Designing a minibinder against an archaeal HEPN domain-containing protein

Target sequence: MNVDELFEKGLLKKVVPSKERAKKSLKVARKYLDEAETILNVRAYNAAVMSAYASVFHSARAILFVDGVGERSHYAVGRYLSEKHADLGTKWINAFHLYRRLRHATAYGLDTTVEKEDAEKAIVFARGFLEKVGNYLKMGS

Starting binder sequence: NSLIIRLLRRVLRYFFQGDERKLEITLNRANSVLMDYLESNSDDDDDEGGLTPEDRDKLLRLFISFASAYAMDDSKALKKSAKRLKKFLDSL

Backbone model:
Amino acid sequence: MNVDELFEKGLLKKVVPSKERAKKSLKVARKYLDEAETILNVRAYNAAVMSAYASVFHSARAILFVDGVGERSHYAVGRYLSEKHADLGTKWINAFHLYRRLRHATAYGLDTTVEKEDAEKAIVFARGFLEKVGNYLKMGS
Amino acid sequence: NSLIIRLLRRVLRYFFQGDERKLEITLNRANSVLMDYLESNSDDDDDEGGLTPEDRDKLLRLFISFASAYAMDDSKALKKSAKRLKKFLDSL
Repeated sequence: MNVDELFEKGLLKKVVPSKERAKKSLKVARKYLDEAETILNVRAYNAAVMSAYASVFHSARAILFVDGVGERSHYAVGRYLSEKHADLGTKWINAFHLYRRLRHATAYGLDTTVEKEDAEKAIVFARGFLEKVGNYLKMGS
Repeated sequence: NSLIIRLLRRVLRYFFQGDERKLEITLNRANSVLMDYLESNSDDDDDEGGLTPEDRDKLLRLFISFASAYAMDDSKALKKSAKRLKKFLDSL
């Protein structure tokens, strides 16, 4: 599904572009990242993955705020990045898609087991992604 | 037998051979194929001889470790995740 189709289906919508909201989104991403580390320390690995992914999502959302794009689905965010922001790095966008799937499996999967290493790596990725997006938008994090 | 398993074995082959160009191309394809595989209803009978739900979830977690280390240029984590993914694929 391309970006034009996402707008047509209402999975993306136009909003007022806002660099200020983008900066706030990066701050929310930092908050979730810090919380994920706290959650990891109490060995709540599912919850740590969920919080790490929230950081990843809000980092990506900052890019949408700069462009004046509102999202209605996490899938649409990933597709928007792939088509409109390939310069962020295909490797990073691919990993975003994978962590979106891990979050879904962690939240809803009946047979999913999240181990300590999964949570640790999710947090490492979330930190790297926040830094990558901050640099990409020239906002510093 | 499945396409995703064959692609992942090729990803690891190119990684251990040091073929960075083929690694990148094959890894991008494996990412797309895995996303399609996981997005399909995993109760689909068309996946005969395929992975159990438990193995699918483990494959996802192991592939994420490799793909994220690759995105971050973390060569120590990449080597470690490659070995773990290889061990899992060999057990299939």

Every structure and every change in binding described here is computed, not measured.

Problem: Step 1 is Ser68Phe, in the binder's third helix, where serine grazes the target's Ala95, Tyr99 and Phe125. Should we expect binding to stay intact or change?

Solution: It is predicted to change, much for the worse, and the complex can no longer be modelled with confidence. There is probably too little room for a ring. The starting binder remains the working design.

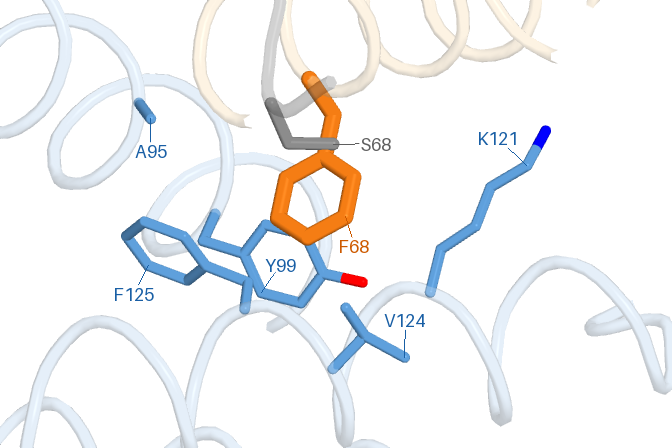
Ser68Phe, with the old side chain in gray, the new one in orange, and the target's Ala95, Tyr99, Lys121, Val124 and Phe125 in blue. Only one of the repeated predictions is pictured each time, with dashes for its possible hydrogen bonds; some don't hold up in repeat predictions, and the text doesn't count them.

Problem: Step 2 pairs Asn28Ala in the second helix with Ser65Asn in the third. Asn28 hydrogen-bonds to the target's Asn94, while Ser65 hydrogen-bonds to and rests against its Lys121. Briefly, what happens to binding?

Solution: The pair greatly impairs predicted binding, leaves no reliable pose, and is dropped. Alanine cannot make the side-chain hydrogen bond, and asparagine may crowd Lys121, but either substitution could be responsible.

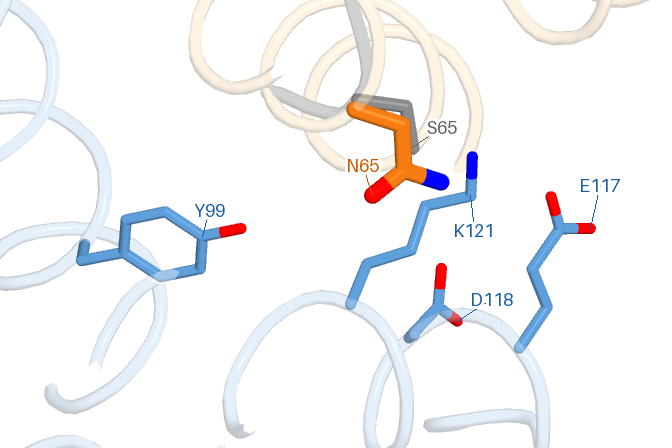
Ser65Asn near the target's Tyr99, Glu117, Asp118 and Lys121.

Problem: Step 3 is Asn31Phe, in the second helix, where asparagine lies against the target's Asn94 and Leu98. Is binding tighter, looser or the same?

Solution: Looser, by prediction, so asparagine stays. The ring keeps both contacts and reaches the target's His97, but binder Leu60 loses touch with target Arg101, and binder Ser65 loses its hydrogen bond to Lys121. The added bulk seems to disturb the fit elsewhere.

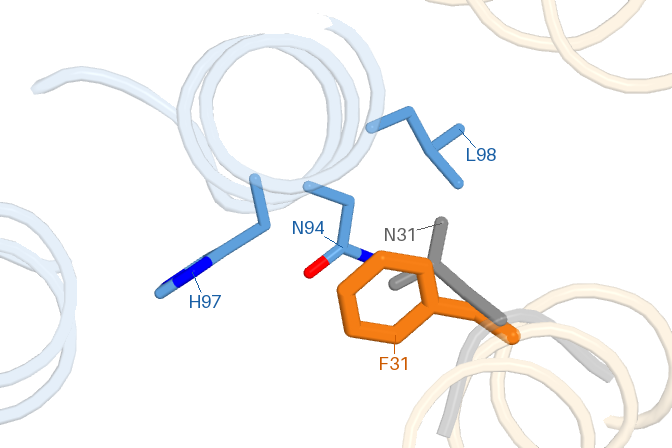
Asn31Phe with the target's Asn94, His97 and Leu98.

Problem: Step 4 is Arg84Lys, in the fourth helix. Arginine forms a salt bridge with the target's Glu117 and sits near its similarly charged Lys121. Is the effect on affinity positive, negative or null?

Solution: About null in the prediction. Lysine keeps the salt bridge and no longer sits close to Lys121. Either positive side chain appears to serve, and the working design keeps arginine.

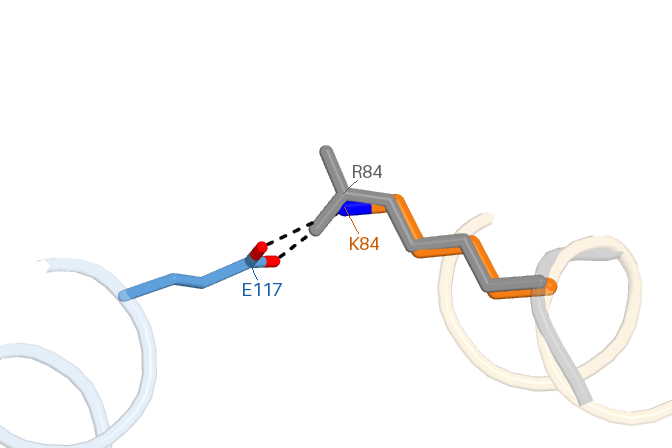
Arg84Lys with the target's Glu117.

Problem: Step 5 is Met35Phe, in the second helix, where methionine nestles against the target's His97, Leu98 and Arg101. True or false: the variant binds less well than the working design.

Solution: True; predicted binding is far weaker, and the binder's placement becomes uncertain. A rigid ring probably cannot fit a space that suits a slimmer aliphatic chain. Methionine is retained.

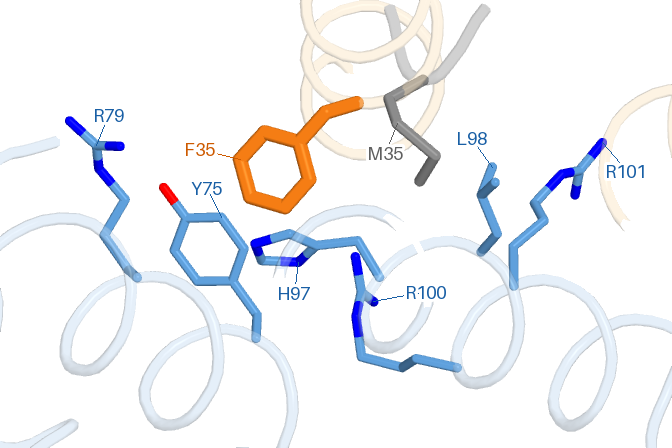
Met35Phe among the target's Tyr75, Arg79, His97, Leu98, Arg100 and Arg101.

Problem: Step 6 is Asn28Phe, replacing the binder's hydrogen-bond partner for target Asn94. Does it bind better or worse than the working design?

Solution: Far worse, as modelled, with no dependable pose, so it is discarded. Phenylalanine, like the earlier alanine, lacks a polar group. That suggests the hydrogen bond matters, though the ring's size may also hurt.

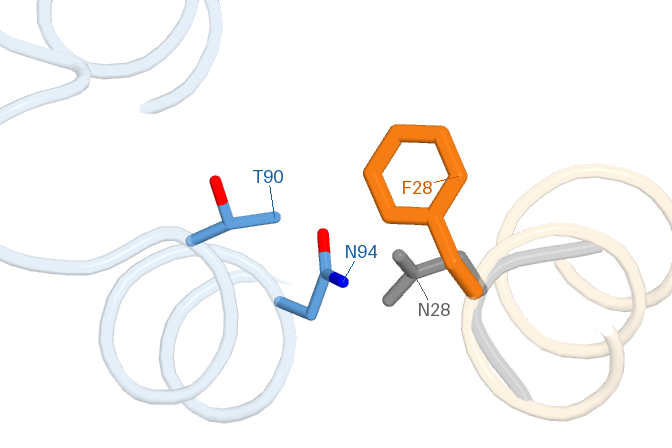
Asn28Phe near the target's Thr90 and Asn94.

Problem: Step 7 combines Pro53Val and Ala67Ser in the third helix. Proline rests on the target's loop residue Asp111, and alanine just brushes its Leu98. Should we expect binding to stay intact or change?

Solution: It is predicted to change for the worse, and the pose is in doubt. Valine might alter the backbone near the loop, or serine might be too polar beside leucine; the effects cannot be separated. Neither is kept.

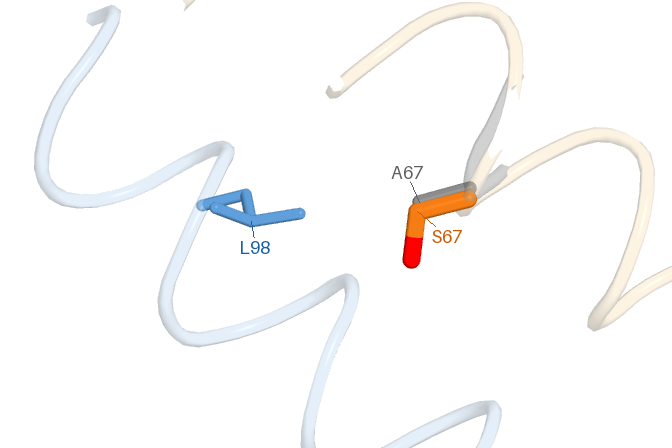
Ala67Ser beside the target's Leu98.

Problem: Step 8 is Asn31Asp, at the binder position touching target Asn94 and Leu98. In brief, what does it do to binding?

Solution: It sharply impairs predicted binding, and no convincing complex emerges. The two side chains are nearly the same size, so the likely cost is a negative charge pressed against a hydrophobic leucine. The working design is unchanged.

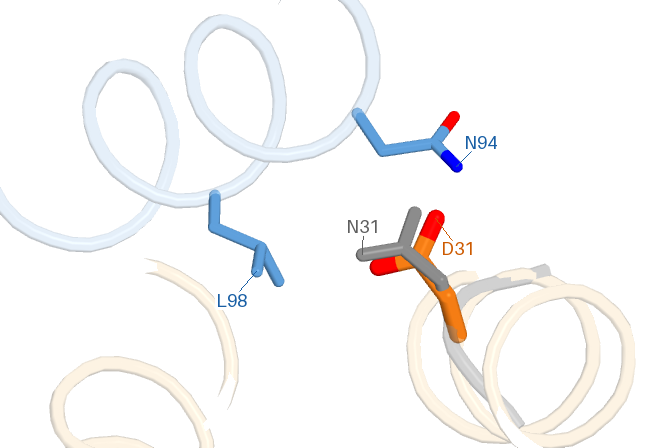
Asn31Asp with the target's Asn94 and Leu98.

Problem: Step 9 is Met72Gln, in the third helix, where methionine sits on the target's Trp92, Val124 and Phe125. What is the verdict: tighter, looser or the same?

Solution: Much looser in the prediction, with the binder's position unresolved. Glutamine is about as long as methionine, but its polar amide is probably a poor match for this greasy patch. It is not adopted.

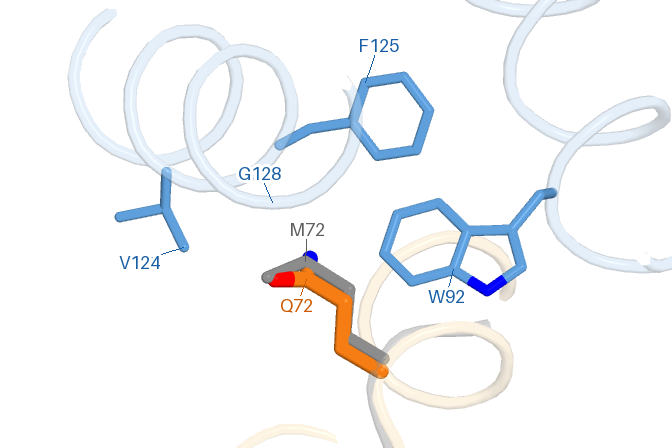
Met72Gln near the target's Trp92, Val124, Phe125 and Gly128.

Problem: Step 10 is Leu38Trp, in the second helix. The backbone of this leucine hydrogen-bonds to the target's Arg101. Is the effect on affinity positive, negative or null?

Solution: The computed effect is negative, and the pose is unreliable. Tryptophan offers the same backbone atoms, so its bulk is the likelier problem, perhaps crowding Arg101. Leucine stays.

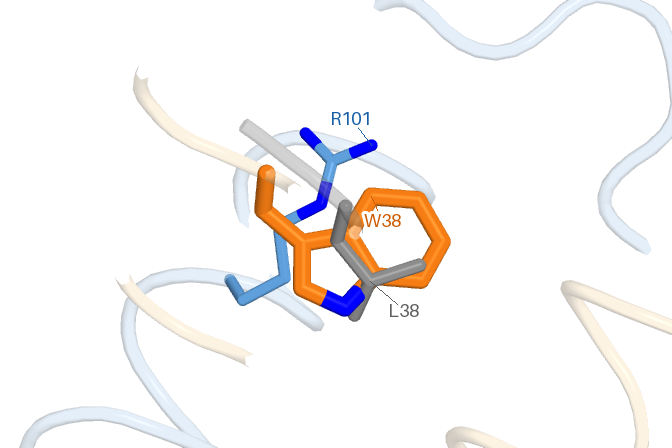
Leu38Trp beside the target's Arg101.

Problem: Step 11 is Tyr70Phe, in the third helix, where tyrosine leans on the target's Lys91. True or false: the variant binds less well than the working design.

Solution: True; it is predicted to bind far less well and cannot be placed confidently, so tyrosine is kept. Only a hydroxyl is removed, and the packing contact alone does not explain so large a loss.

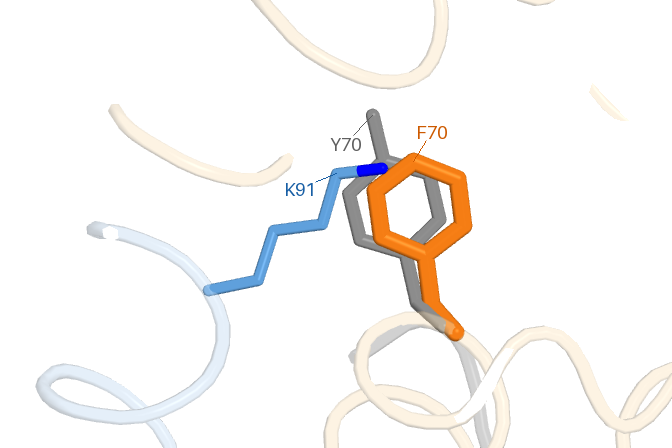
Tyr70Phe beside the target's Lys91.

Problem: Step 12 is Asn31Thr, again where the binder meets target Asn94 and Leu98. Does it bind better or worse than the working design?

Solution: Better, by prediction, and Asn31Thr enters the working design. Threonine holds both contacts, and binder Ala71 gains a backbone hydrogen bond to target Trp92. Small, neutral and equipped with a methyl group, threonine plausibly suits Leu98 without phenylalanine's bulk or aspartate's charge.

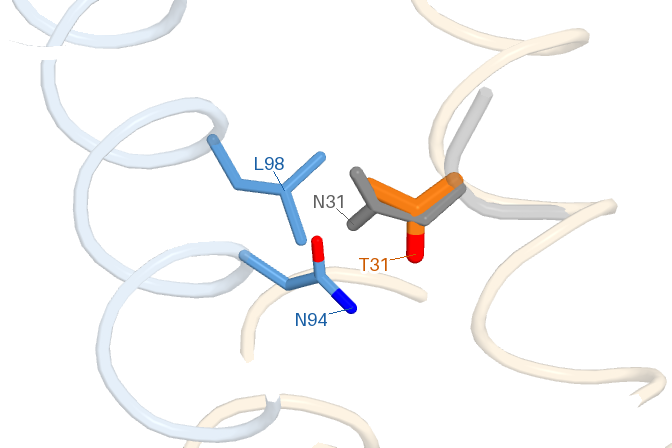
Asn31Thr with the target's Asn94 and Leu98.

Problem: Step 13 is Glu39Asp, in the second helix, where glutamate forms a salt bridge with the target's Arg100. Should we expect binding to stay intact or change?

Solution: It is predicted to change for the worse, so glutamate stays. Aspartate pairs with both Arg100 and Arg101, so the contacts do not account for the decline. Its shorter reach or weaker preference for helices may outweigh the added bridge.

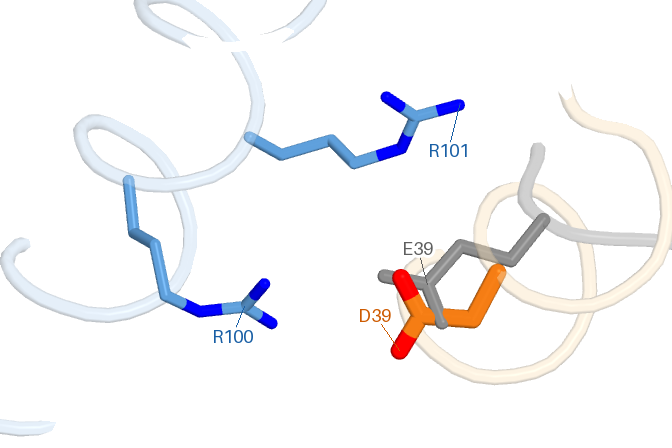
Glu39Asp with the target's Arg100 and Arg101.

Problem: Step 14 is Glu54Arg, in the third helix, where glutamate lies close to the target's Asp111, another negative residue. Briefly, what happens to binding?

Solution: Predicted binding improves, and Glu54Arg joins Asn31Thr in the working design. Arginine makes only glancing contact with Asp111, so the gain probably comes from relieving repulsion rather than from a close pairing.

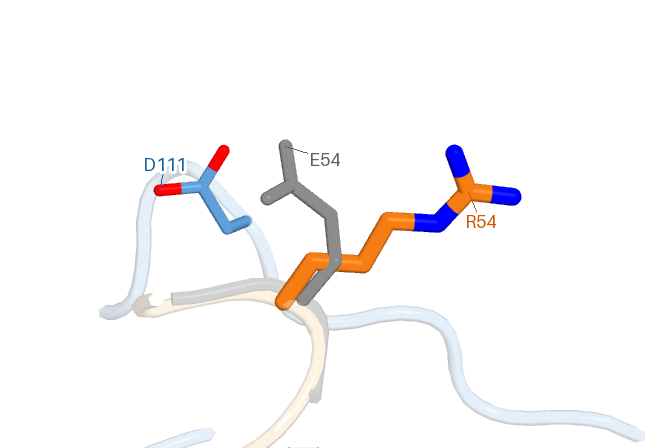
Glu54Arg near the target's Asp111.

Problem: Step 15 combines Pro53Asn and Arg61Asn in the third helix. Proline touches the target's Asp111. Arginine lies against its Thr113 and Asp118, hydrogen-bonding to the backbone of the first and forming a salt bridge with the second. Is binding tighter, looser or the same?

Solution: Far looser, as computed, and both are dropped. Binder Asn53 finds no lasting partner, and Asn61 only skims target Leu102 and Asp118. Binder Asp57 also loses its packing against target Thr112 and its hydrogen bond to the Thr113 backbone. The hold on this loop seems to unravel, though neither substitution can be blamed alone.

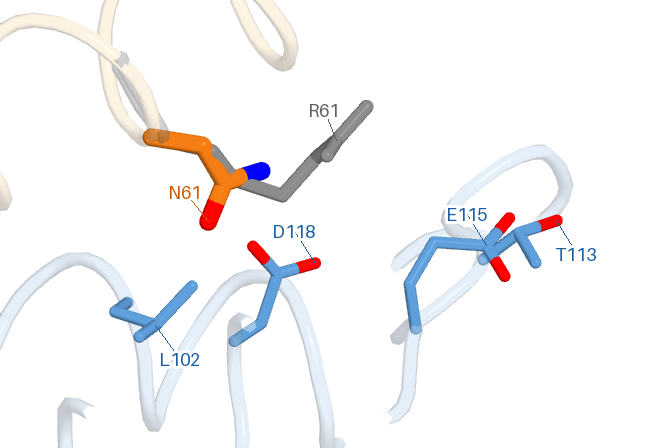
Arg61Asn near the target's Leu102, Thr113, Glu115 and Asp118.

Problem: Step 16 is Met72Leu, at the binder position covering target Trp92, Val124 and Phe125. Is the effect on affinity positive, negative or null?

Solution: Positive in the prediction, and the working design takes it. Leucine covers the same patch, and the gain comes despite binder Asp73 losing its salt bridge to target Lys91. Unlike glutamine, leucine is nonpolar, and it may settle more readily than flexible methionine.

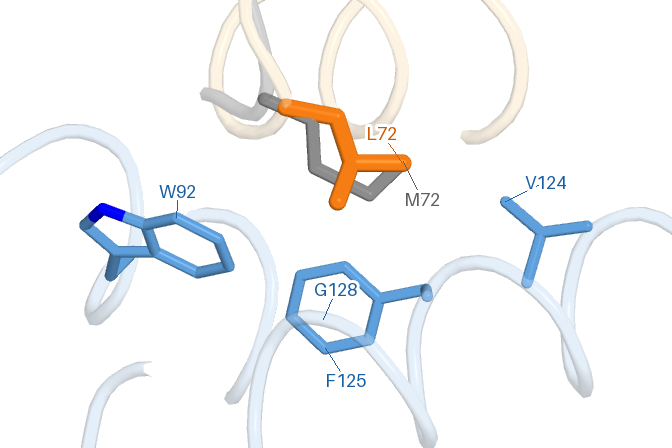
Met72Leu with the target's Trp92, Val124, Phe125 and Gly128.

Problem: Step 17 pairs Met35Leu with Ser65Ala. In the working design, Met35 touches the target's His97 and Arg101, while Ser65 rests against and hydrogen-bonds to its Lys121. True or false: the variant binds less well than the working design.

Solution: False; it is predicted to bind better, and both are kept. Leu35 adds contact with target Leu98, Ala65 stays against Lys121 without the hydrogen bond, and binder Leu60 gains contact with target Leu102. Leucine may fill the site where phenylalanine was too bulky, and alanine may steady the helix, but the credit cannot be divided.

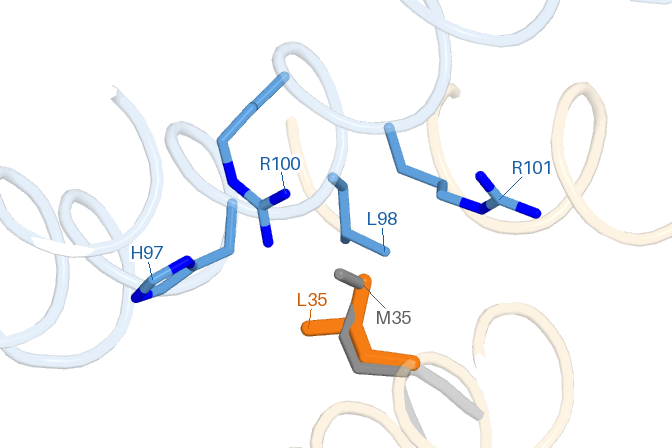
Met35Leu with the target's His97, Leu98, Arg100 and Arg101.

The best design overall carries Asn31Thr, Met35Leu, Glu54Arg, Ser65Ala and Met72Leu. It is predicted to bind far better than the starting binder, and its interface is modelled with confidence.

Final binder sequence: NSLIIRLLRRVLRYFFQGDERKLEITLNRATSVLLDYLESNSDDDDDEGGLTPRDRDKLLRLFIAFASAYALDDSKALKKSAKRLKKFLDSL

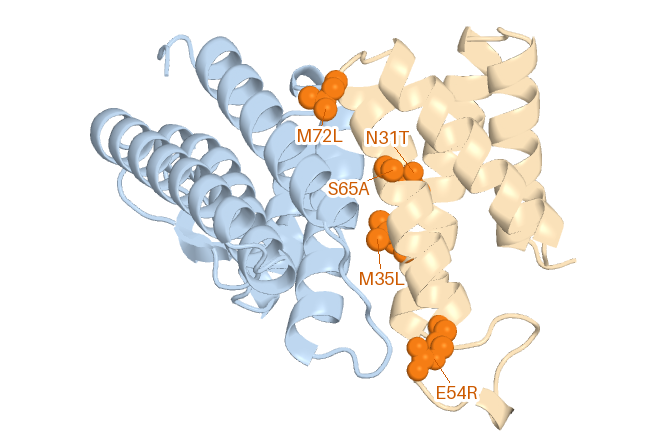
The final complex, with the target in pale blue, the binder in pale orange, and side chains that differ from the start as orange spheres.

Against this target, the predictions favor moderately sized nonpolar side chains at the center of the interface. Binder Leu35, Leu60, Phe63 and Ile64 cover the target's surface around Leu98, Tyr99 and Leu102, while Ala71 and Leu72 meet the patch of Trp92, Val124 and Phe125. Of these, only positions 35 and 72 were varied. Small, uncharged residues are favored at binder positions 31 and 68, and probably at 65.

Around that center, the predictions favor keeping binder Asn28 opposite target Asn94, Glu39 opposite Arg100, Leu38 beside Arg101, Tyr70 against Lys91, and a positive residue at 84 opposite Glu117. Binder Pro53, Asp57 and Arg61 hold the target's loop from Asp111 to Thr113, with Arg61 also pairing with Asp118, although none was tested alone.

The predictions disfavor large aromatic rings at binder positions 28, 31, 35, 38 and 68, a polar amide at 72, and negative charge at 31 or 54. An extra contact, as with Phe31 or Asp39, does not by itself bring better predicted binding.